A phenylalanine sat at the end of a helix in the target site, between a leucine and a loop bearing arginines. The target was the DNA repair protein RecO from Verrucomicrobiota, possibly a single domain of it, and the binder was an antibody Fv. Nothing was measured: all structures and outcomes here came from computational prediction.

Target sequence: METTNAILLRKRKLSDTSLIISWCTDSLGTIETVAKGARRPKSAFAGKLDLFFEVEIQLKRSRKSSLHTLTEAVLRNPFGGIRENYLRTLTASYFVELIEISTAPEHPVPELFHLLQRAFGFLDAHDADRRAVRHFESELARLAGVHDTAMLKSDPAAALGALFGRLPRGRAELLKALV

Starting Fv: VH: QVQLVQSGAEVKKPGSSVKVSCKASGGSLSEQSVSWVRQAPGQGLEWMGWIYPSLGAPNYAQKFQGRVIITADESSNTAYMELNSLKSEDTAVYYCAKRDDYYSGYKRDNYLPGFNIWGQGTMVTVSS VL: DIVLTQTPLSLPVSLGDQASISCRSSQSLKSPLGFIFLHWYLQKPGQSPKLLIYKVSIRFSGVPDRFSGSGSGTDFTLKISRVEAEDLGVYFCSQLLANLTITFGAGTKLELK

Predicted complex (target, then binder):
């Protein structure tokens, strides 16, 4: 049994009753869990498992696979302001995609969790803008080990694209819509 | 599947320039980095630089700084490498290469691969 | 700059032999996010390089399981359990690190005795 703070990155259907949840965690890296029975109307997980939620989770690790079992969830912060604005939602989704392309599964990087937590805290309270996107990209590149300060200031997205081979597909459309 | 097709062989005199093209088909270059790598006859591989086409921000190996210009044209889905002030030592096969996540899934087989897509190579001969 | 040192530079073999190729880095290749961008390529005569192994140990699609990669930190190894004629050629290791530059080893020529 392990406990960690986590941000819900993705949920997908496993069966009529269960979900697979992808998490960015502060102590276990990025992980996946099955949430058994989460789709049932009276699930113990009801109201606790949605995109961008910060959740304190308890899980049981699988000895045989990288898919673990979610045993408890305590909602810490829904970041409800993200859903109040379509552009905030798109920006949060972009940050999730950046985390997904930049992380090794189950490799702990607490600073990465804290970056995402701060970014969602910002989007909870403020409209998204190009400065927020560029800042997140710059901080992610720094955490990935990019040392060139001028590159981080002027073109952090190019640094990420070079390092990981690509950027999320929706980036151009998102920036076009932001101020 | 993405394919990279390069321009044909060139013979150049010392002091001149060469511009090699690398056209993609089966996928877009716009949201993916492209690298240029050369290989002198009988020798190893030497990375020259990369570009992320939609951002237009090239990065060059220090050895080539000041002599190489890497560009891209999104409308033609083509990357270019121009090498100036050619010397006989620049005689080589020039490759474009990219890292491509074959599936869009972030934890699938092709997550963060090395150069898995290569052009056929362009022979550039520099002789007087 | 990072230097990758491959040994041996030439590896004569008979078909069916086991082959082992070393790549040593002048500094650790471990990234802060937990990736090691150490890759292996095979270049057959007259062809472009082809990816064999990426991120130390992951075989690229279509690569036979007689190829395996291992290592950590500064020392990396490519092994071929039973050499076949189609495996002959030059093997390169490469790295990508946080300075956003790419380095190749000098190559190891796998050839018949």
């Amino acid at each position: 049994m392990e406990t960690t703070n986590a941000i819900l990155l993705r949920k997908r259907k496993l069966s009529d009753t269960s979900l697979i949840i992808s998490w960015c965690t502060d102590s276990l890296g990025t992980i996946e869990t099955v949430a058994k029975g989460a789709r049932r109307p009276k699930s113990a997980f009801a109201g606790k498992l949605d995109l961008f939620f910060e959740v304190e989770i308890q899980l049981k690790r699988s000895r045989k696979s990288s898919l673990h079992t979610l045993t408890e969830a305590v909602l810490r912060n829904p970041f409800g302001g993200i859903r109040e604005n379509y552009l905030r939602t798109l920006t949060a989704s972009y940050f999730v995609e950046l985390i997904e392309i930049s992380t090794a599964p189950e490799h702990p990087v607490p600073e990465l969790f804290h970056l995402l937590q701060r970014a969602f805290g910002f989007l909870d309270a403020h409209d998204a803008d190009r400065r927020a996107v560029r800042h997140f990209e710059s901080e992610l590149a720094r955490l990935a080990g990019v040392h060139d300060t001028a590159m981080l200031k002027s073109d952090p997205a190019a640094a990420l694209g070079a390092l990981f081979g690509r950027l999320p597909r929706g980036r151009a459309e998102l920036l076009k819509a932001l101020v | 599947q993405v394919q990279l097709v390069q321009s044909g062989a060139e013979v150049k005199k010392p002091g001149s320039s060469v511009k090699v093209s690398c056209k993609a088909s089966g996928g877009s270059l716009s949201e993916q980095s492209v690298s240029w790598v050369r290989q002198a006859p009988g020798q190893g591989l030497e990375w020259m630089g990369w570009i992320y086409p939609s951002l237009g921000a090239p990065n060059y190996a220090q050895k080539f700084q000041g002599r190489v210009i890497i560009t891209a044209d999104e409308s033609s889905n083509t990357a270019y490498m121009e090498l100036n002030s050619l010397k006989s030592e620049d005689t080589a096969v020039y490759y474009c290469a990219k890292r491509d996540d074959y599936y869009s899934g972030y934890k699938r087989d092709n997550y963060l691969p090395g150069f898995n897509i290569w052009g056929q190579g362009t022979m550039v001969t520099v002789s007087s | 700059d990072i230097v990758l040192t491959q040994t041996p530079l030439s590896l004569p073999v008979s078909l069916g032999d086991q082959a082992s190729i070393s790549c040593r880095s002048s500094q650790s290749l471990k990234s802060p996010l937990g990736f090691i961008f150490l890759h292996w390529y095979l270049q057959k005569p007259g062809q472009s390089p082809k990816l064999l192994i990426y991120k130390v140990s992951i075989r690229f699609s279509g690569v036979p399981d007689r190829f395996s990669g291992s290592g950590s930190g500064t020392d990396f190894t490519l092994k071929i359990s039973r050499v076949e004629a189609e495996d002959l050629g030059v093997y390169f290791c490469s790295q990508l690190l946080a300075n956003l530059t790419i380095t190749f080893g000098a190559g190891t020529k796998l050839e018949l005795k």

Numbering runs sequentially along each chain, with no antibody scheme applied. Binder residues are labelled heavy or light. Each variant was built on the best design so far, the baseline, and compared with it.

At the start, light Phe37, Leu96 and Leu100 gathered around target Leu163, while light Phe35, light Phe37 and heavy Leu112 met target Phe164. Light Leu33 lay against target Ser102, Val109, Leu143 and Ala144. Heavy CDR-H2 covered the target from Ala157 to Leu167, and heavy Asp101 formed a salt bridge with target Arg166.

## Heavy E31W/Y106L

In this binder, heavy E31W/Y106L reduced predicted binding. In CDR-H1, heavy Glu31 had skimmed the target loop around Arg166, whereas tryptophan settled on target Ala172. In CDR-H3, heavy Tyr106 had lacked a steady partner, and leucine only grazed target Arg12. Heavy Tyr111 also lost its hold on target Thr103. Removing an acid near an arginine-rich loop may have been costly, but neither substitution was tested alone.

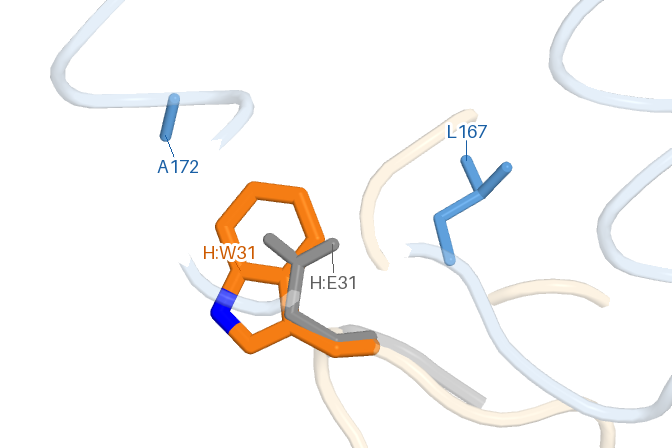
Heavy E31W near target Leu167 and Ala172, with the old side chain gray, the new one orange and target residues blue. Only one of the repeated predictions is pictured each time, with dashes for its possible hydrogen bonds; the text follows the consensus of the predictions, so the two can differ.

## Heavy E31D

Heavy E31D, placed in the baseline, left modelled binding about where it was. The shorter aspartate kept the negative charge and remained loosely associated with the same target loop, now brushing Arg169 in place of Ala172. Heavy Tyr111 stopped packing on target Thr103 without evident penalty. Either acid seemed acceptable in this pose, and the starting design stayed the baseline.

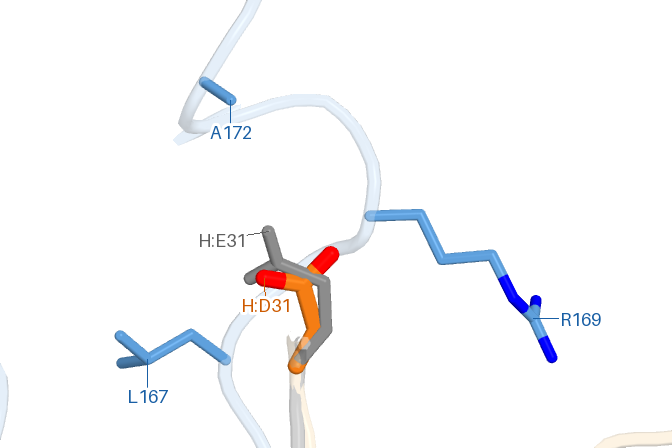
Heavy E31D beside target Leu167, Arg169 and Ala172.

## Heavy Y106R/L112P

The variant carrying heavy Y106R/L112P roughly matched the baseline in predicted binding. Heavy Arg106 made only glancing contact with target Arg12 and Glu32, and proline gave up the packing of heavy Leu112 on target Phe164. Heavy Tyr111 traded target Thr103 for a hydrogen bond to target Arg166, while heavy Trp50 reached target Met151. Gains and losses may have cancelled, and the pair was not kept.

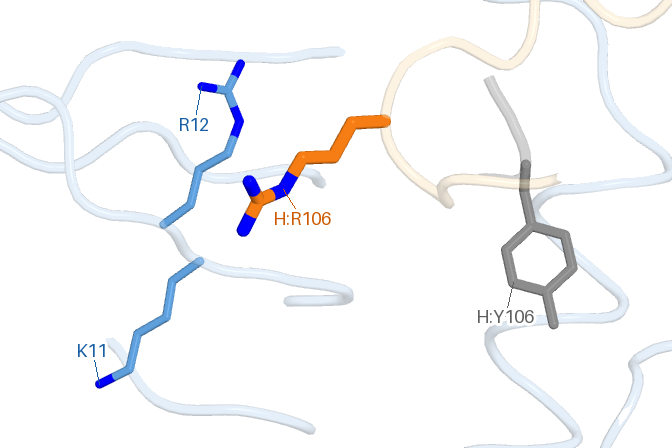
Heavy Y106R near target Lys11 and Arg12, with the old binder laid onto the new pose.

## Heavy Y111V/L112Y

Computed affinity following heavy Y111V/L112Y was essentially maintained relative to the baseline. Heavy Val111 still packed on target Ile101 but lost the tyrosine's packing and backbone hydrogen bond at target Thr103. At heavy 112, tyrosine left the leucine's partner, target Phe164, to pack on target Ile101 and hydrogen-bond to the backbone of Ile101 and Ser102. One tyrosine apparently stood in for the other, and the baseline was unchanged.

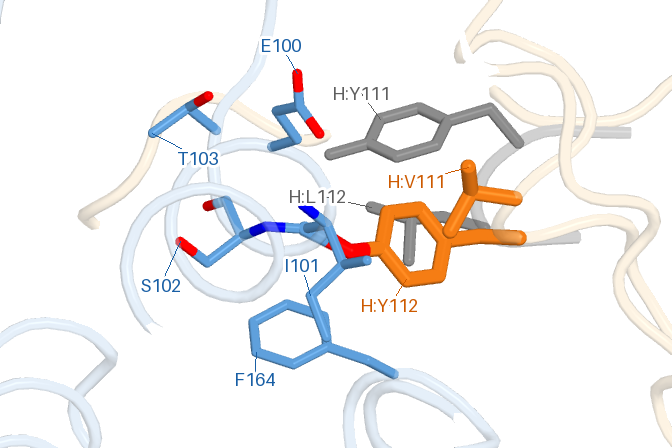
Heavy Y111V/L112Y with target Glu100, Ile101, Ser102, Thr103 and Phe164.

## Heavy L55W/R99L/Y111Q, light F35V

Heavy L55W/R99L/Y111Q with light F35V weakened predicted binding. In CDR-H2, heavy Leu55 had covered target Ala157 and Ala158; tryptophan kept Ala158 and reached the charged Asp155 and Arg171. Heavy Leu99 rested on target Gly165 but could not reproduce the arginine's hydrogen bonds to the backbone of target Ala162 and Leu163.

Heavy Gln111 held target Ile101 only loosely. In CDR-L1, valine at light 35 kept target Thr103 and Ala104 but lost Phe164. Heavy Leu112 gained packing on target Ile101, yet the losses together probably outweighed the gains.

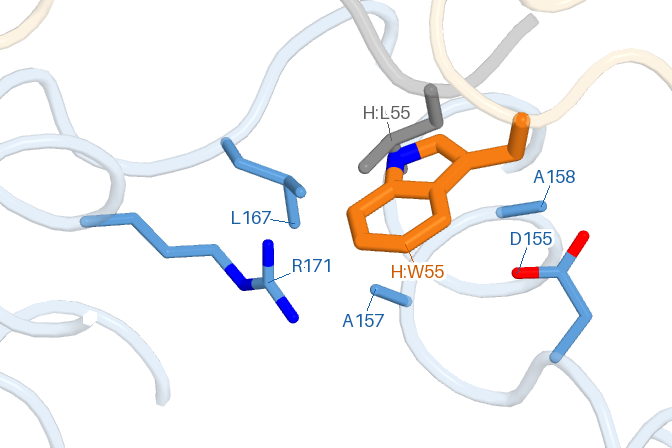
Heavy L55W among target Asp155, Ala157, Ala158, Leu167 and Arg171.

## Light A98G

Introducing light A98G into the baseline shifted modelled binding favorably. In CDR-L3, light Ala98 had pressed on target Gly145, while glycine lay lightly along target Ala144, Gly145, Val146 and Leu163. Heavy Tyr111 again let go of target Thr103. The contacts did not explain the gain, though losing a methyl group may have eased a tight approach or freed the loop's backbone. This variant became the baseline.

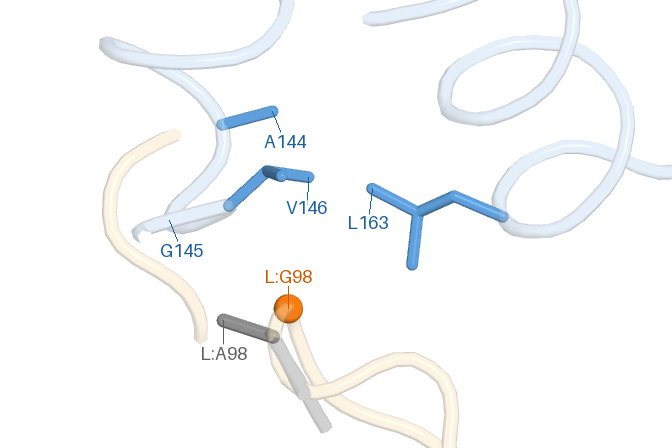
Light A98G facing target Ala144, Gly145, Val146 and Leu163.

## Light G34L

With light G34L, the binder fell far short of the baseline in predicted binding. Light Gly34 in CDR-L1 had just brushed target Ala104 and His107, and leucine packed on His107. However, nearby light Pro32 lost its backbone hydrogen bond to His107 and its packing on target Ala144 and Gly145.

Restored contacts from heavy Trp50 to target Ala158 and from heavy Tyr111 to target Thr103 did not compensate. Glycine probably allowed a loop shape or close approach that leucine could not, so it was retained.

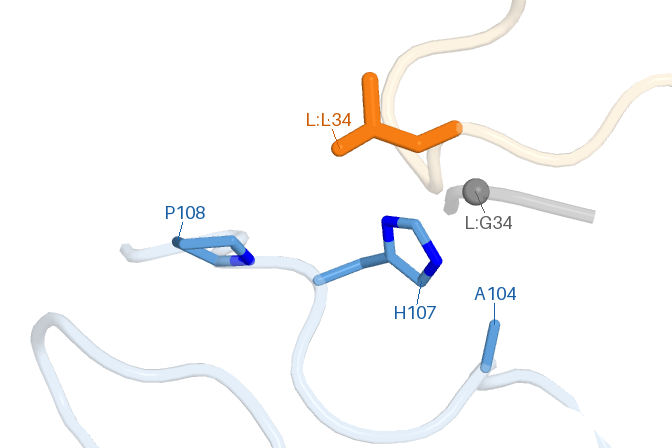
Light G34L next to target Ala104, His107 and Pro108.

## Heavy G56S, light F35N

Predicted affinity following heavy G56S with light F35N increased over the baseline. Heavy 56 in CDR-H2 had no steady target contact as either glycine or serine. Light Phe35 had packed on target Ser102 and Phe164, whereas asparagine hydrogen-bonded to the Ser102 backbone. A small amide plausibly suited this exposed backbone better than a ring did, although an indirect effect of the serine could not be excluded. Both substitutions were carried forward.

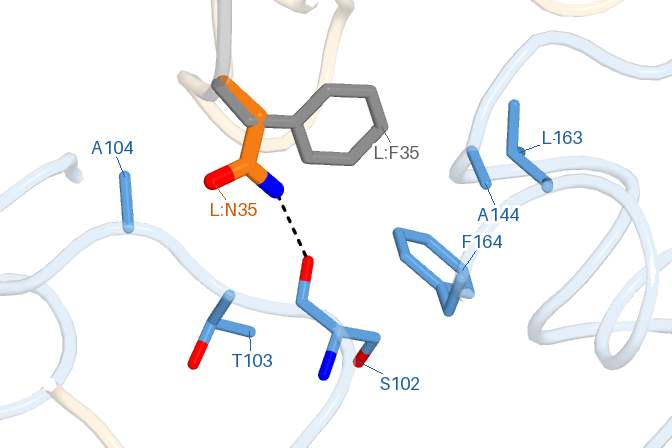
Light F35N with target Ser102, Thr103, Ala104, Ala144, Leu163 and Phe164.

## Heavy Y106F

In this binder, heavy Y106F did not appreciably alter predicted binding. In the updated baseline, heavy Tyr106 packed on target Arg12 and Glu32 and hydrogen-bonded to Glu32. Phenylalanine, lacking the hydroxyl, kept none of these contacts. They therefore seemed to contribute little, and the baseline stood.

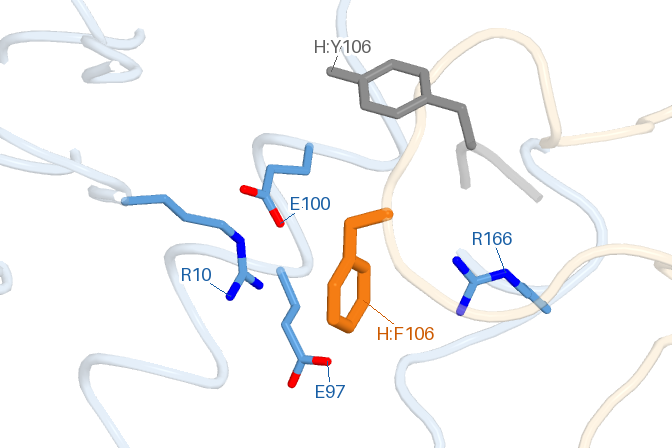
Heavy Y106F with target Arg10, Glu97, Glu100 and Arg166, the old binder laid onto the new pose.

## Heavy Y106P, light L96Y

Heavy Y106P with light L96Y, once in the baseline, shifted computed binding unfavorably. Heavy Pro106 lost the tyrosine's contacts, and heavy Arg108 lost a hydrogen bond to the backbone of target Thr103. In CDR-L3, light Leu96 had packed on target Leu163; tyrosine packed on both Ala162 and Leu163 and hydrogen-bonded to their backbone.

Since heavy Y106F had shed the same tyrosine contacts harmlessly, the cost more likely came from proline constraining CDR-H3 or from crowding at light 96. The pair was dropped.

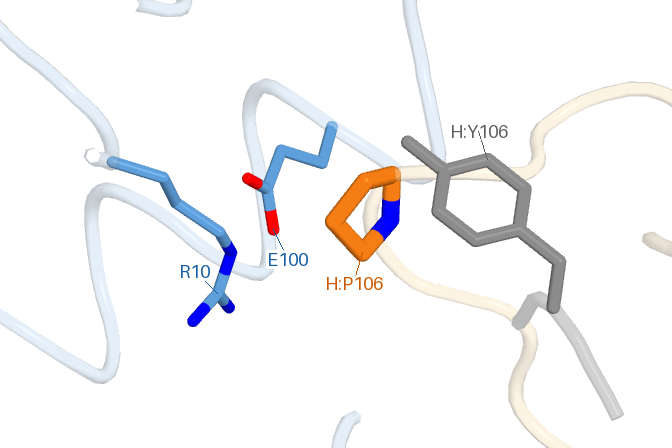
Heavy Y106P near target Arg10 and Glu100, with the old binder laid onto the new pose.

## Heavy E31D, light L100V

The variant bearing heavy E31D with light L100V greatly underperformed the baseline in modelled binding. Heavy Glu31 had by then formed a backbone-to-backbone hydrogen bond with target Leu167, which the aspartate variant lacked. In CDR-L3, light Leu100 had spanned target Ala159 and Leu163; valine kept Leu163 but exchanged Ala159 for Met151.

A backbone hydrogen bond from heavy Ser33 to target Gly165 and a salt bridge from heavy Asp101 to target Arg169 did not rescue it. The shorter valine was the likelier cause, because heavy E31D alone had been neutral, albeit on an earlier baseline.

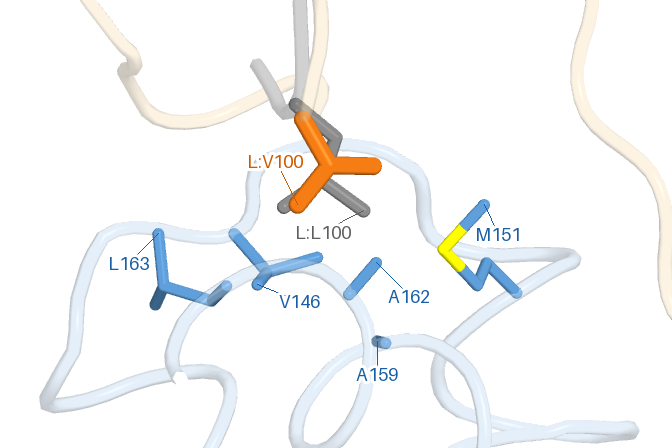
Light L100V among target Val146, Met151, Ala159, Ala162 and Leu163.

## Light L100Y

Expected affinity following light L100Y decreased sharply against the baseline. Tyrosine packed on target Val146, Met151 and Ala159 but lost the leucine's contact with Leu163. Light Leu33 additionally reached target Thr103. Taken with the valine variant, this suggested that the hydrophobic patch favored a side chain able to meet Ala159 and Leu163 together. Leucine stayed.

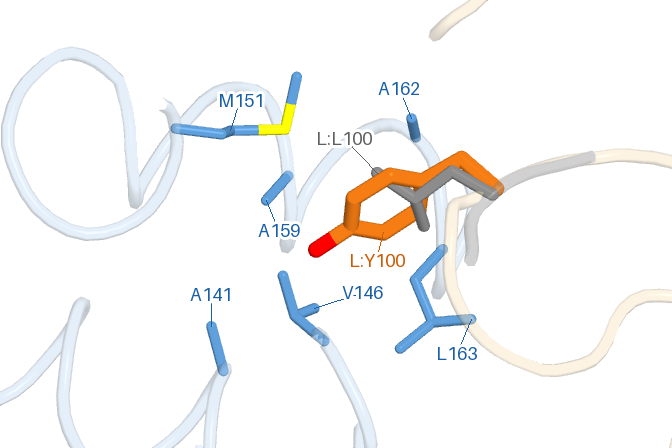
Light L100Y with target Ala141, Val146, Met151, Ala159, Ala162 and Leu163.

## Heavy R99Y/Y102H, light L33I/N35R

Heavy R99Y/Y102H with light L33I/N35R greatly reduced predicted binding. Heavy Tyr99 lost the arginine's hydrogen bonds to the target helix end, and heavy His102 lost the tyrosine's packing on target Arg169. Light Ile33 gained target Phe164 but gave up the leucine's packing on Val109 and Leu143 and its backbone hydrogen bond with Ala104.

Light Arg35 bonded to the backbone of target Ile101 and Thr103 instead of Ser102, and packed on Ser102, Thr103 and Phe164. Light Pro32 moved from target Ala144 to Leu143. A reseated CDR-L1 was a plausible cause, but no single substitution could be blamed, and none was kept.

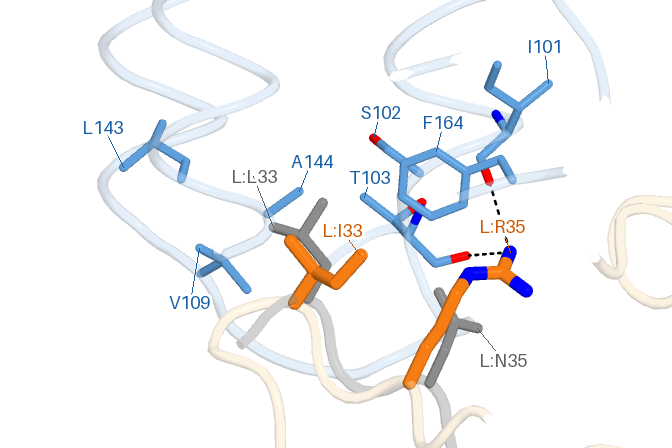
Light L33I/N35R with target Ile101, Ser102, Thr103, Val109, Leu143, Ala144 and Phe164.

## Heavy R99P/Y106T/D109S/Y111N

Placing heavy R99P/Y106T/D109S/Y111N in the baseline moved predicted binding in a favorable direction. Heavy Pro99 kept the packing on target Gly165 without the arginine's hydrogen bonds, so those were evidently dispensable in this combination. Heavy Thr106 left target Arg12 and Glu32 and only skimmed Arg10, while heavy 109 had no steady contact before or after.

Heavy Asn111 replaced the tyrosine's packing on target Ile101 with a hydrogen bond to its backbone. That bond or a reshaped CDR-H3 could have helped, but the effects were not separable. All were carried forward.

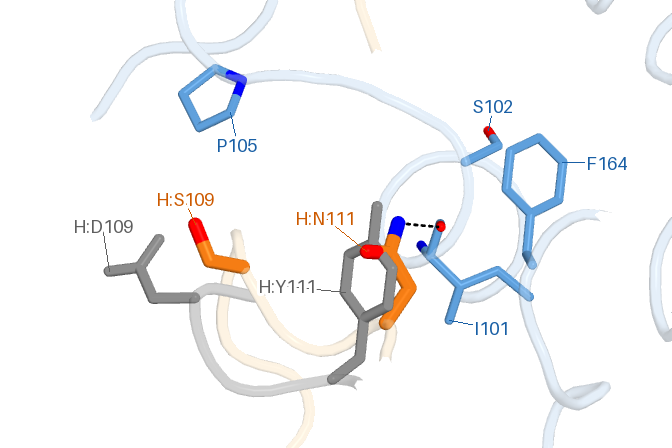
Heavy Y111N/D109S near target Ile101, Ser102, Pro105 and Phe164.

## What the predictions favored

The best design combined heavy G56S/R99P/Y106T/D109S/Y111N with light F35N/A98G. Its predicted binding was far better than that of the start, and its interface was modelled with confidence.

Final Fv: VH: QVQLVQSGAEVKKPGSSVKVSCKASGGSLSEQSVSWVRQAPGQGLEWMGWIYPSLSAPNYAQKFQGRVIITADESSNTAYMELNSLKSEDTAVYYCAKPDDYYSGTKRSNNLPGFNIWGQGTMVTVSS VL: DIVLTQTPLSLPVSLGDQASISCRSSQSLKSPLGNIFLHWYLQKPGQSPKLLIYKVSIRFSGVPDRFSGSGSGTDFTLKISRVEAEDLGVYFCSQLLGNLTITFGAGTKLELK

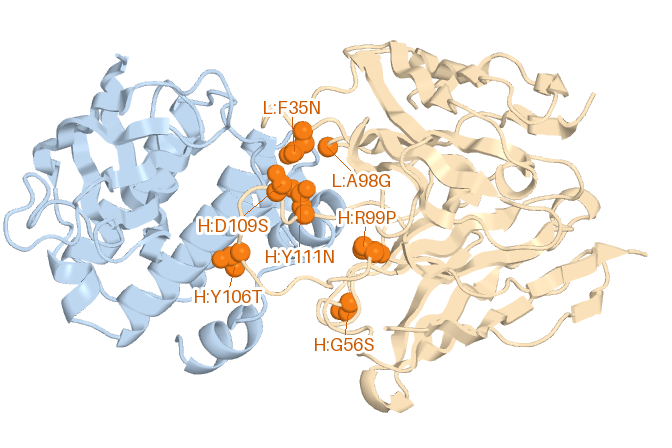
The final complex, with the target pale blue, the binder pale orange and side chains that differ from the start as orange spheres.

The predictions favored hydrophobic cover around target Leu163 and Phe164, supplied by light Phe37, Leu96 and Leu100, with the best evidence for leucine at light 100. They also favored glycine at light 34 and 98, and light Pro32 and Leu33 seated near target His107 and Ala144. Along the backbone of target Ile101 and Ser102, the preferred designs used small hydrogen-bonding amides at heavy 111 and light 35, though each arrived with other substitutions.

Heavy Trp50, Tyr52 and Leu55 supplied nonpolar cover from target Ala157 to Leu167, and heavy Asp101 supplied an acid for target Arg166 and Arg169; of these, only Leu55 was ever varied. Heavy 106 appeared permissive. The clearest things to avoid were bulk at light 34 and a ring, or probably a shorter side chain, at light 100. New contacts did not pay when they displaced the close fit of these light-chain loops.